# Designing a nanobody against an S-layer homology domain protein

The target is an S-layer homology domain-containing protein from Candidatus Microthrix sp.

Target sequence, possibly a single domain: MHQPAAAGFTDVKDTDYFNTPVDWAKASGVTAGTSATTFSPAKTVSRAQMVTFLWAAAGSPEGFPAHGFSDVPAGAYYEEVLNWASPRITAGTAPGVFSPNDVVTRAQMAMFLWRC

Starting nanobody, numbered sequentially like the target: QVQLVESGGGVVQPGRSLRLSCAASGSISSFFVMGWYRQAPGKQRELVASILVRGGLTNYADSVKGRFTISRDNSKNTMYLQMNSLKPEDTAVYYCYALGRDEDTDRPLVSEKYWGQGTQVTVSS

Co-folded model of the target and the binder:
Amino acid sequence: MHQPAAAGFTDVKDTDYFNTPVDWAKASGVTAGTSATTFSPAKTVSRAQMVTFLWAAAGSPEGFPAHGFSDVPAGAYYEEVLNWASPRITAGTAPGVFSPNDVVTRAQMAMFLWRC
Amino acid sequence: QVQLVESGGGVVQPGRSLRLSCAASGSISSFFVMGWYRQAPGKQRELVASILVRGGLTNYADSVKGRFTISRDNSKNTMYLQMNSLKPEDTAVYYCYALGRDEDTDRPLVSEKYWGQGTQVTVSS
Repeated sequence: MHQPAAAGFTDVKDTDYFNTPVDWAKASGVTAGTSATTFSPAKTVSRAQMVTFLWAAAGSPEGFPAHGFSDVPAGAYYEEVLNWASPRITAGTAPGVFSPNDVVTRAQMAMFLWRC
Repeated sequence: QVQLVESGGGVVQPGRSLRLSCAASGSISSFFVMGWYRQAPGKQRELVASILVRGGLTNYADSVKGRFTISRDNSKNTMYLQMNSLKPEDTAVYYCYALGRDEDTDRPLVSEKYWGQGTQVTVSS
């Protein structure tokens, strides 16, 4: 695995466990940070937002069978994303449950996107 | 209203090359990701290649890795697909695709999908 260029955010230290994932996310174009100089590693995003980033970065794949999650409203913006993600990335937080509004930190999101 | 217009398709012999272009009517910096899909008769449309507009991260279908190269030129608002070593199984209509980006939050906008009308690529002896 190659080393990404340093992102240079003032709120990310070389010793932070998420440093390399954040460098990668900026270099790849998955994220530009929350400002020119900040990443905001402790700021939260929803699980729905996190899988949407992954789906988009994968080329917005389509054509997958409907997801089986019971807690996803019809017409939710991320419904198509879950059709892709459920057979590949996530089984949800419990059988039949995705928990779209549960949160992760931006640091955790960077780790997740980088491993994929 | 964003429009995507493909060009560069044609009929070629196996082993030859083609370069597809996708011209956008506006700035491609407004997109999160652009890519190429293809559809052969009777098959589902499949992702061929994609590129993140801001940083240039690419993805390729396994069937085209090493033969196809996706790129973009932000100054010309154009995306390209260089297709080398073409095979008969590459025969399909190729569609340019883009997904919108929220300027304020930098998030991909699932509801802002844009498709070109397609260009035919035929690889035959």

All structures and outcomes here are computed predictions, untested by experiment.

## 1. F32I+R54I

In the starting design, our first incumbent, F32 in CDR1 rests against target F53 and A56, and R54 in CDR2 against target G29 and A32. What happens if both become isoleucine?

The variant is expected to be a much weaker binder. It has no reliable docking position, and either substitution could be responsible.

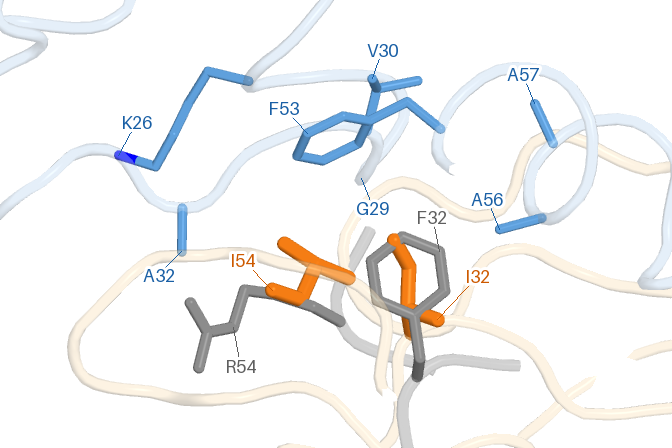
F32I+R54I near target G29, A32, F53 and A56, with old side chains gray, new ones orange and target residues blue. Throughout, dashed lines are the polar contacts of just the one model drawn; the text goes by what most predictions agree on, which may be fewer bonds.

## 2. F32L+L52V

Binder F32 touches target F53 and A56, while L52 in CDR2 lies against target V30 and A57. How do smaller hydrophobic side chains fare here?

They rank far lower, and the complex cannot be placed with confidence. Both may be too short to fill the space between the proteins.

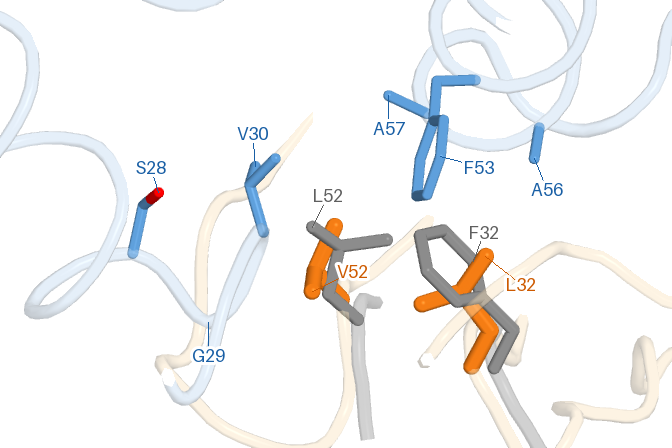
F32L+L52V beside target V30, F53, A56 and A57.

## 3. F32I+Y97F

Binder Y97 in CDR3 leans on target S60 and hydrogen-bonds to it. What if it loses its hydroxyl while isoleucine replaces F32 against target F53 and A56?

Predicted binding is far weaker, with no dependable arrangement. Phenylalanine cannot make that hydrogen bond, but F32I remains an equal suspect.

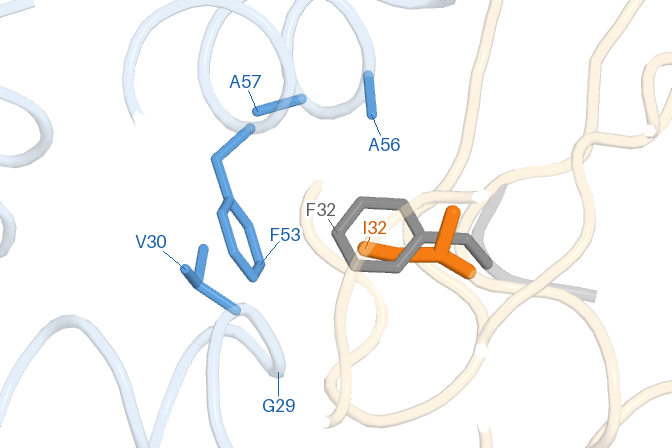
F32I near target V30, F53 and A56.

## 4. F32I+L52P

What about isoleucine and proline where binder F32 meets target F53 and A56, and binder L52 meets target V30 and A57?

This variant ranks far below the incumbent. I32 only grazes target G29, V30 and A56, and P52 settles against G29. Every variant lacking F32 has fallen sharply, suggesting that the ring matters, although it is never changed alone.

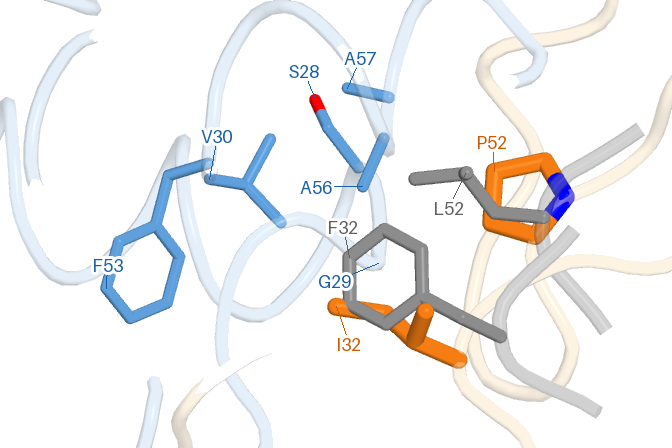
F32I+L52P with target G29, V30, F53, A56 and A57.

## 5. Y97A+D106L

Binder Y97 hydrogen-bonds to target S60, and D106 in CDR3 to the backbone of target A32. What follows when both turn nonpolar?

A weaker binder is expected. A97 makes no lasting contact, and L106 merely rests on target A32. Binder K113 picks up target S60 and E62, but F32 loses target F53 and L57 loses its backbone bond to target S28. The lost hydrogen bonds probably helped seat the binder.

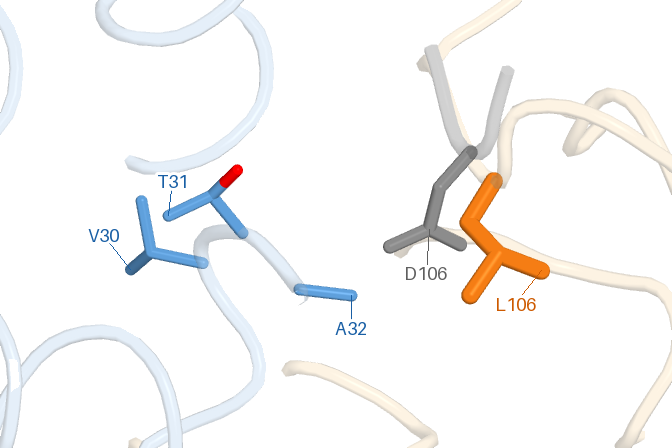
D106L beside target V30, T31 and A32.

## 6. L57F+N59H

In CDR2, L57 lies on target S28 and pairs with its backbone, while N59 hydrogen-bonds to the backbone of target A57. What do rings do at these positions?

The variant ranks much lower and finds no convincing placement. Bulk may disturb the close backbone approach, though no contacts are available to confirm it.

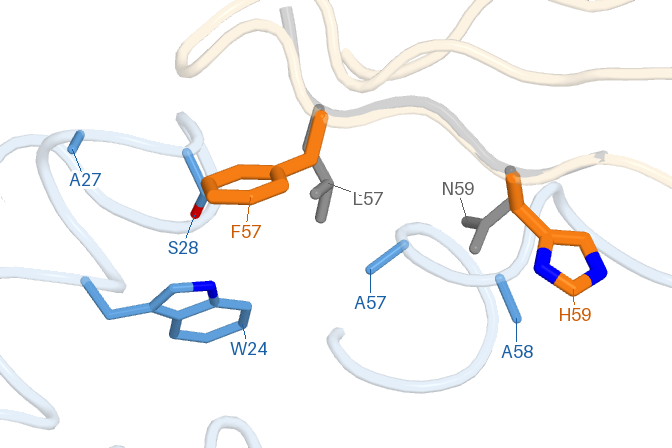
L57F+N59H overlaid on the incumbent's pose, near target S28, A57 and A58.

## 7. V33I+K113L

Binder V33 only brushes target A56, G59 and S60. K113 in CDR3 lies against target W55 and forms a salt bridge with E80. Where does a more hydrophobic pair rank?

It falls far below the incumbent, and its docking is uncertain. Leucine cannot pair with a carboxylate, which is one plausible cause; crowding by I33 is another.

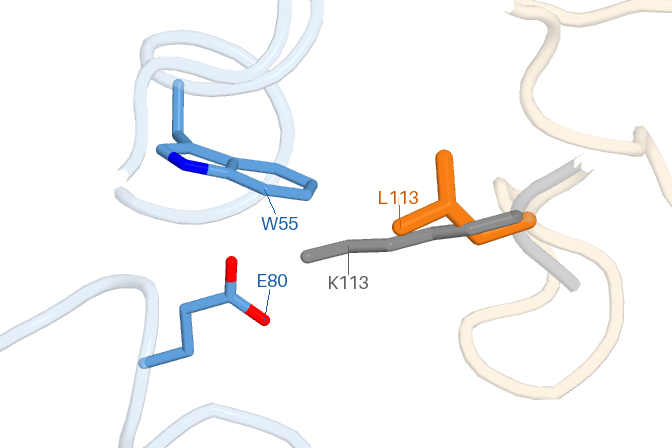
K113L overlaid on the incumbent's pose, beside target W55 and E80.

## 8. D106W+P108W

Binder D106 bonds to the backbone of target A32, and P108 nestles against target T52, F53 and A56. What would two tryptophans do?

They are expected to make a much weaker binder, and no trustworthy complex emerges. Large rings may not fit, and removing proline could also loosen CDR3.

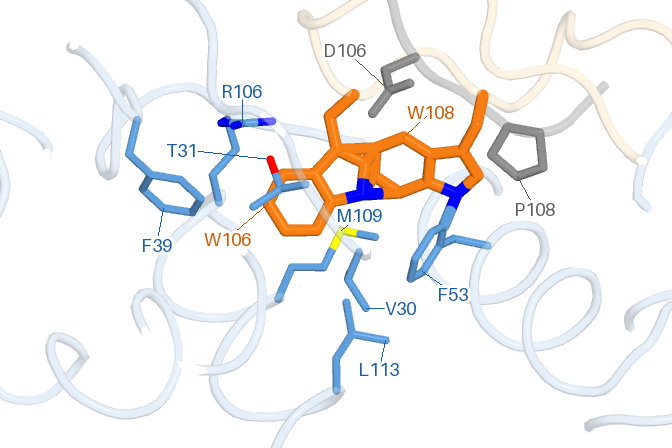
D106W+P108W near target T31, F53 and R106.

## 9. R54N+G55S

Binder R54 touches target G29 and A32, while G55 skims target A27, S28 and G29. How does a pair of small polar residues do?

It ranks far lower, without a well-defined binding position. The CDR2 turn may need glycine's flexibility, but this variant cannot separate the substitutions.

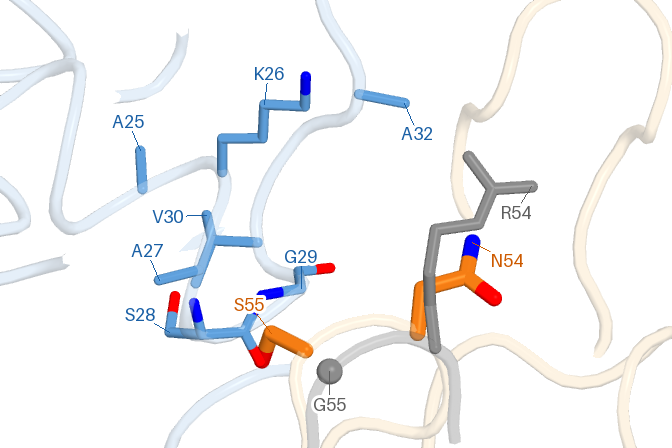
G55S+R54N overlaid on the incumbent's pose, near target A27, S28, G29 and A32.

## 10. L57H+P108N

Binder L57 lies along target S28, and P108 against target T52, F53 and A56. What if both become polar?

Much weaker binding is predicted, and the docking is unresolved. Each position has now been changed in two poorly ranked variants, hinting that compact nonpolar side chains suit them.

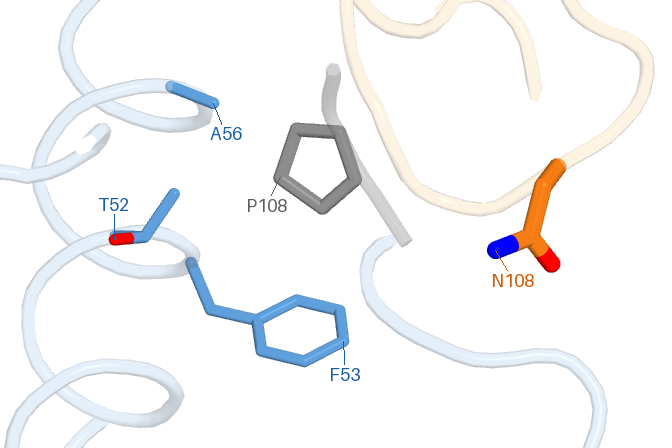
P108N overlaid on the incumbent's pose, beside target T52, F53 and A56.

## 11. Y97R+T105S

Binder Y97 hydrogen-bonds to target S60, whereas T105 has no persistent contact. What do arginine and serine bring?

This variant is expected to be a stronger binder and becomes the incumbent. R97 bonds to target S60 and its backbone and forms a salt bridge with E62. Binder K113 also reaches target E62, while binder R45 lets go of it. Since S105 stays uninvolved, arginine's charge and reach are the likelier explanation, though not isolated.

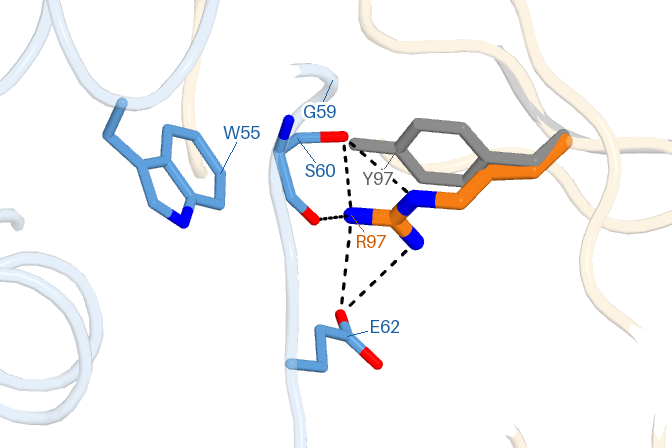
Y97R with target G59, S60 and E62.

## 12. R97Y+V110S

Binder R97 engages target S60 and E62, and V110 sits against target W55 and E80. What happens when tyrosine returns and valine becomes serine?

The variant ranks lower, so the incumbent stands. Y97 just rests on target G59. S110 keeps target W55 and bonds to the backbone of Y77, but binder F32 and L52 lose target V30. The new bond apparently cannot offset the lost salt bridge and packing.

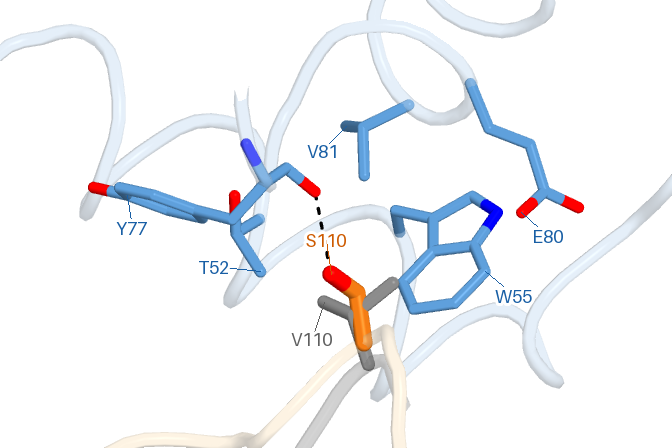
V110S near target W55, Y77 and E80.

## 13. G56T+S111R

Binder G56 hardly meets target S28, and S111 holds no stable contact. What comes of enlarging both?

The variant ranks higher, and both substitutions are carried forward. T56 pairs backbone to backbone with target A27 and S28. R111 lies against target Y77 and bonds to the backbone of G75, and binder V110 now touches Y77 too. Threonine may steady an extended backbone while arginine widens the interface, and either could account for the gain.

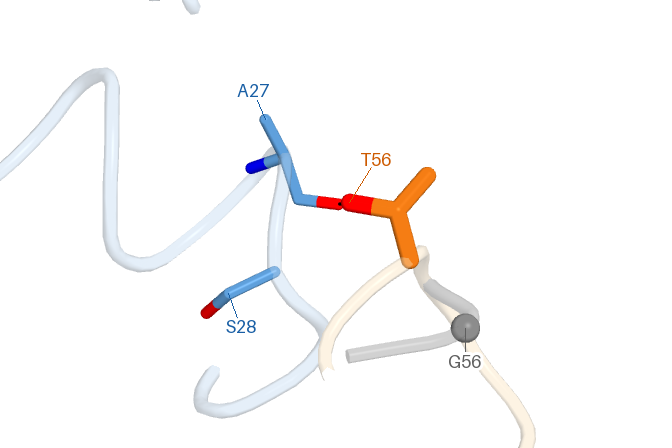
G56T beside target A27 and S28.

## 14. S50K+R111K

Binder S50 lightly touches target A58 and G59, while R111 holds target G75 and Y77. What does lysine do in each place?

A much weaker binder is expected. K50 bonds to the backbone of target A57 and contacts A58 and G59, but binder L47 loses G59, and L52 and L57 lose A57. K111 has no firm contact. Plausibly K50 displaces its neighbours, while K111 lacks the flat guanidinium group that suits a tyrosine ring.

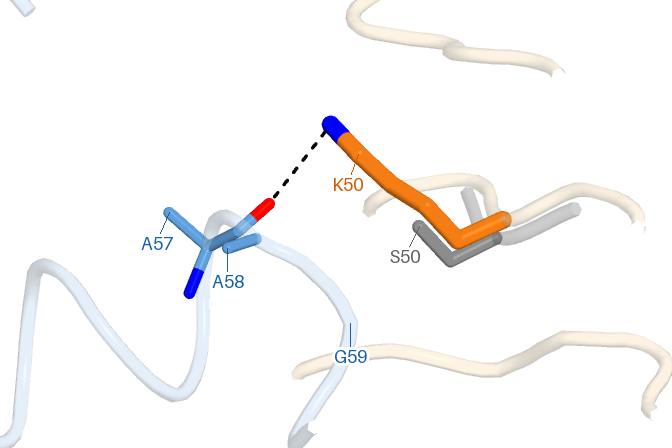
S50K with target A57, A58 and G59.

## 15. R54N+R107V

Binder R54 now only skirts target K26, G29 and A32, and R107 lies against target Q49 and F53. What is the effect of removing both arginines?

The variant is expected to be a stronger binder and takes over as incumbent. N54 stays peripheral, and V107 keeps only target Q49. Binder R101 gains target A32 and the backbone of G33, and binder R45 regains target E62. Neighbouring side chains may have more room, but the substituted residues' own contacts do not explain the gain. R54N also appeared in variant 9, so G55S or the different background probably explains that fall.

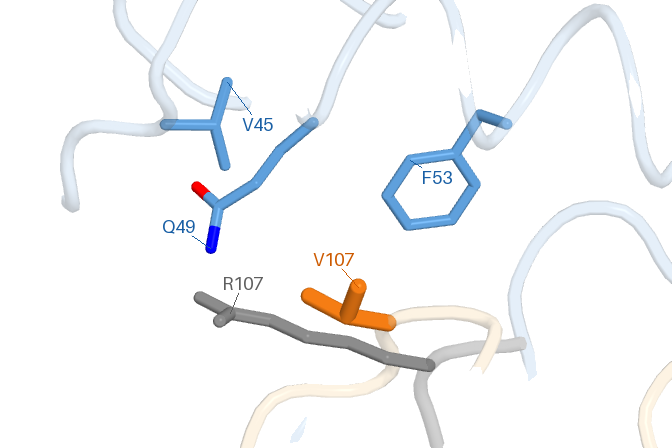
R107V near target V45, Q49 and F53.

## What the predictions favor

The best design carries R54N+G56T+Y97R+T105S+R107V+S111R. It ranks far above the start, with a confidently modelled interface.

Final sequence: QVQLVESGGGVVQPGRSLRLSCAASGSISSFFVMGWYRQAPGKQRELVASILVNGTLTNYADSVKGRFTISRDNSKNTMYLQMNSLKPEDTAVYYCRALGRDEDSDVPLVREKYWGQGTQVTVSS

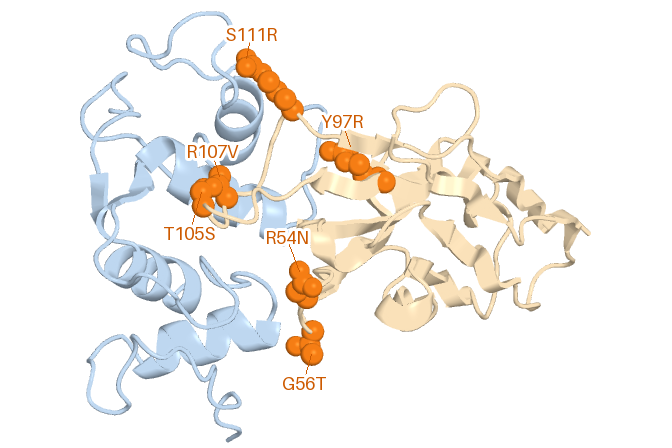
The final complex, with the target pale blue, the binder pale orange and side chains that differ from the start as orange spheres.

The predictions favor a snug hydrophobic core: aromatic binder F32 and compact P108 against target F53 and A56, L52 against target V30 and A57, and L99 and V110 against target W55.

Around it, they favor hydrogen bonds to the target's exposed backbone. Binder T56 and L57 follow target A27 and S28, N59 meets A57, and Y37 meets G59 and S60. Long basic side chains suit the edges, with binder R45, R97 and K113 at target E62, K113 also at E80, and R111 at Y77. Acidic binder D106 complements target R106 and bonds to T31 and A32.

Because substitutions came in pairs, individual verdicts are tentative. The predictions argue against shrinking binder F32 or L52, replacing G55 or P108, putting rings at 57 and 59 or lysine at 50 and 111, and trading the polar side chains at 97, 106 and 113 for hydrophobic ones.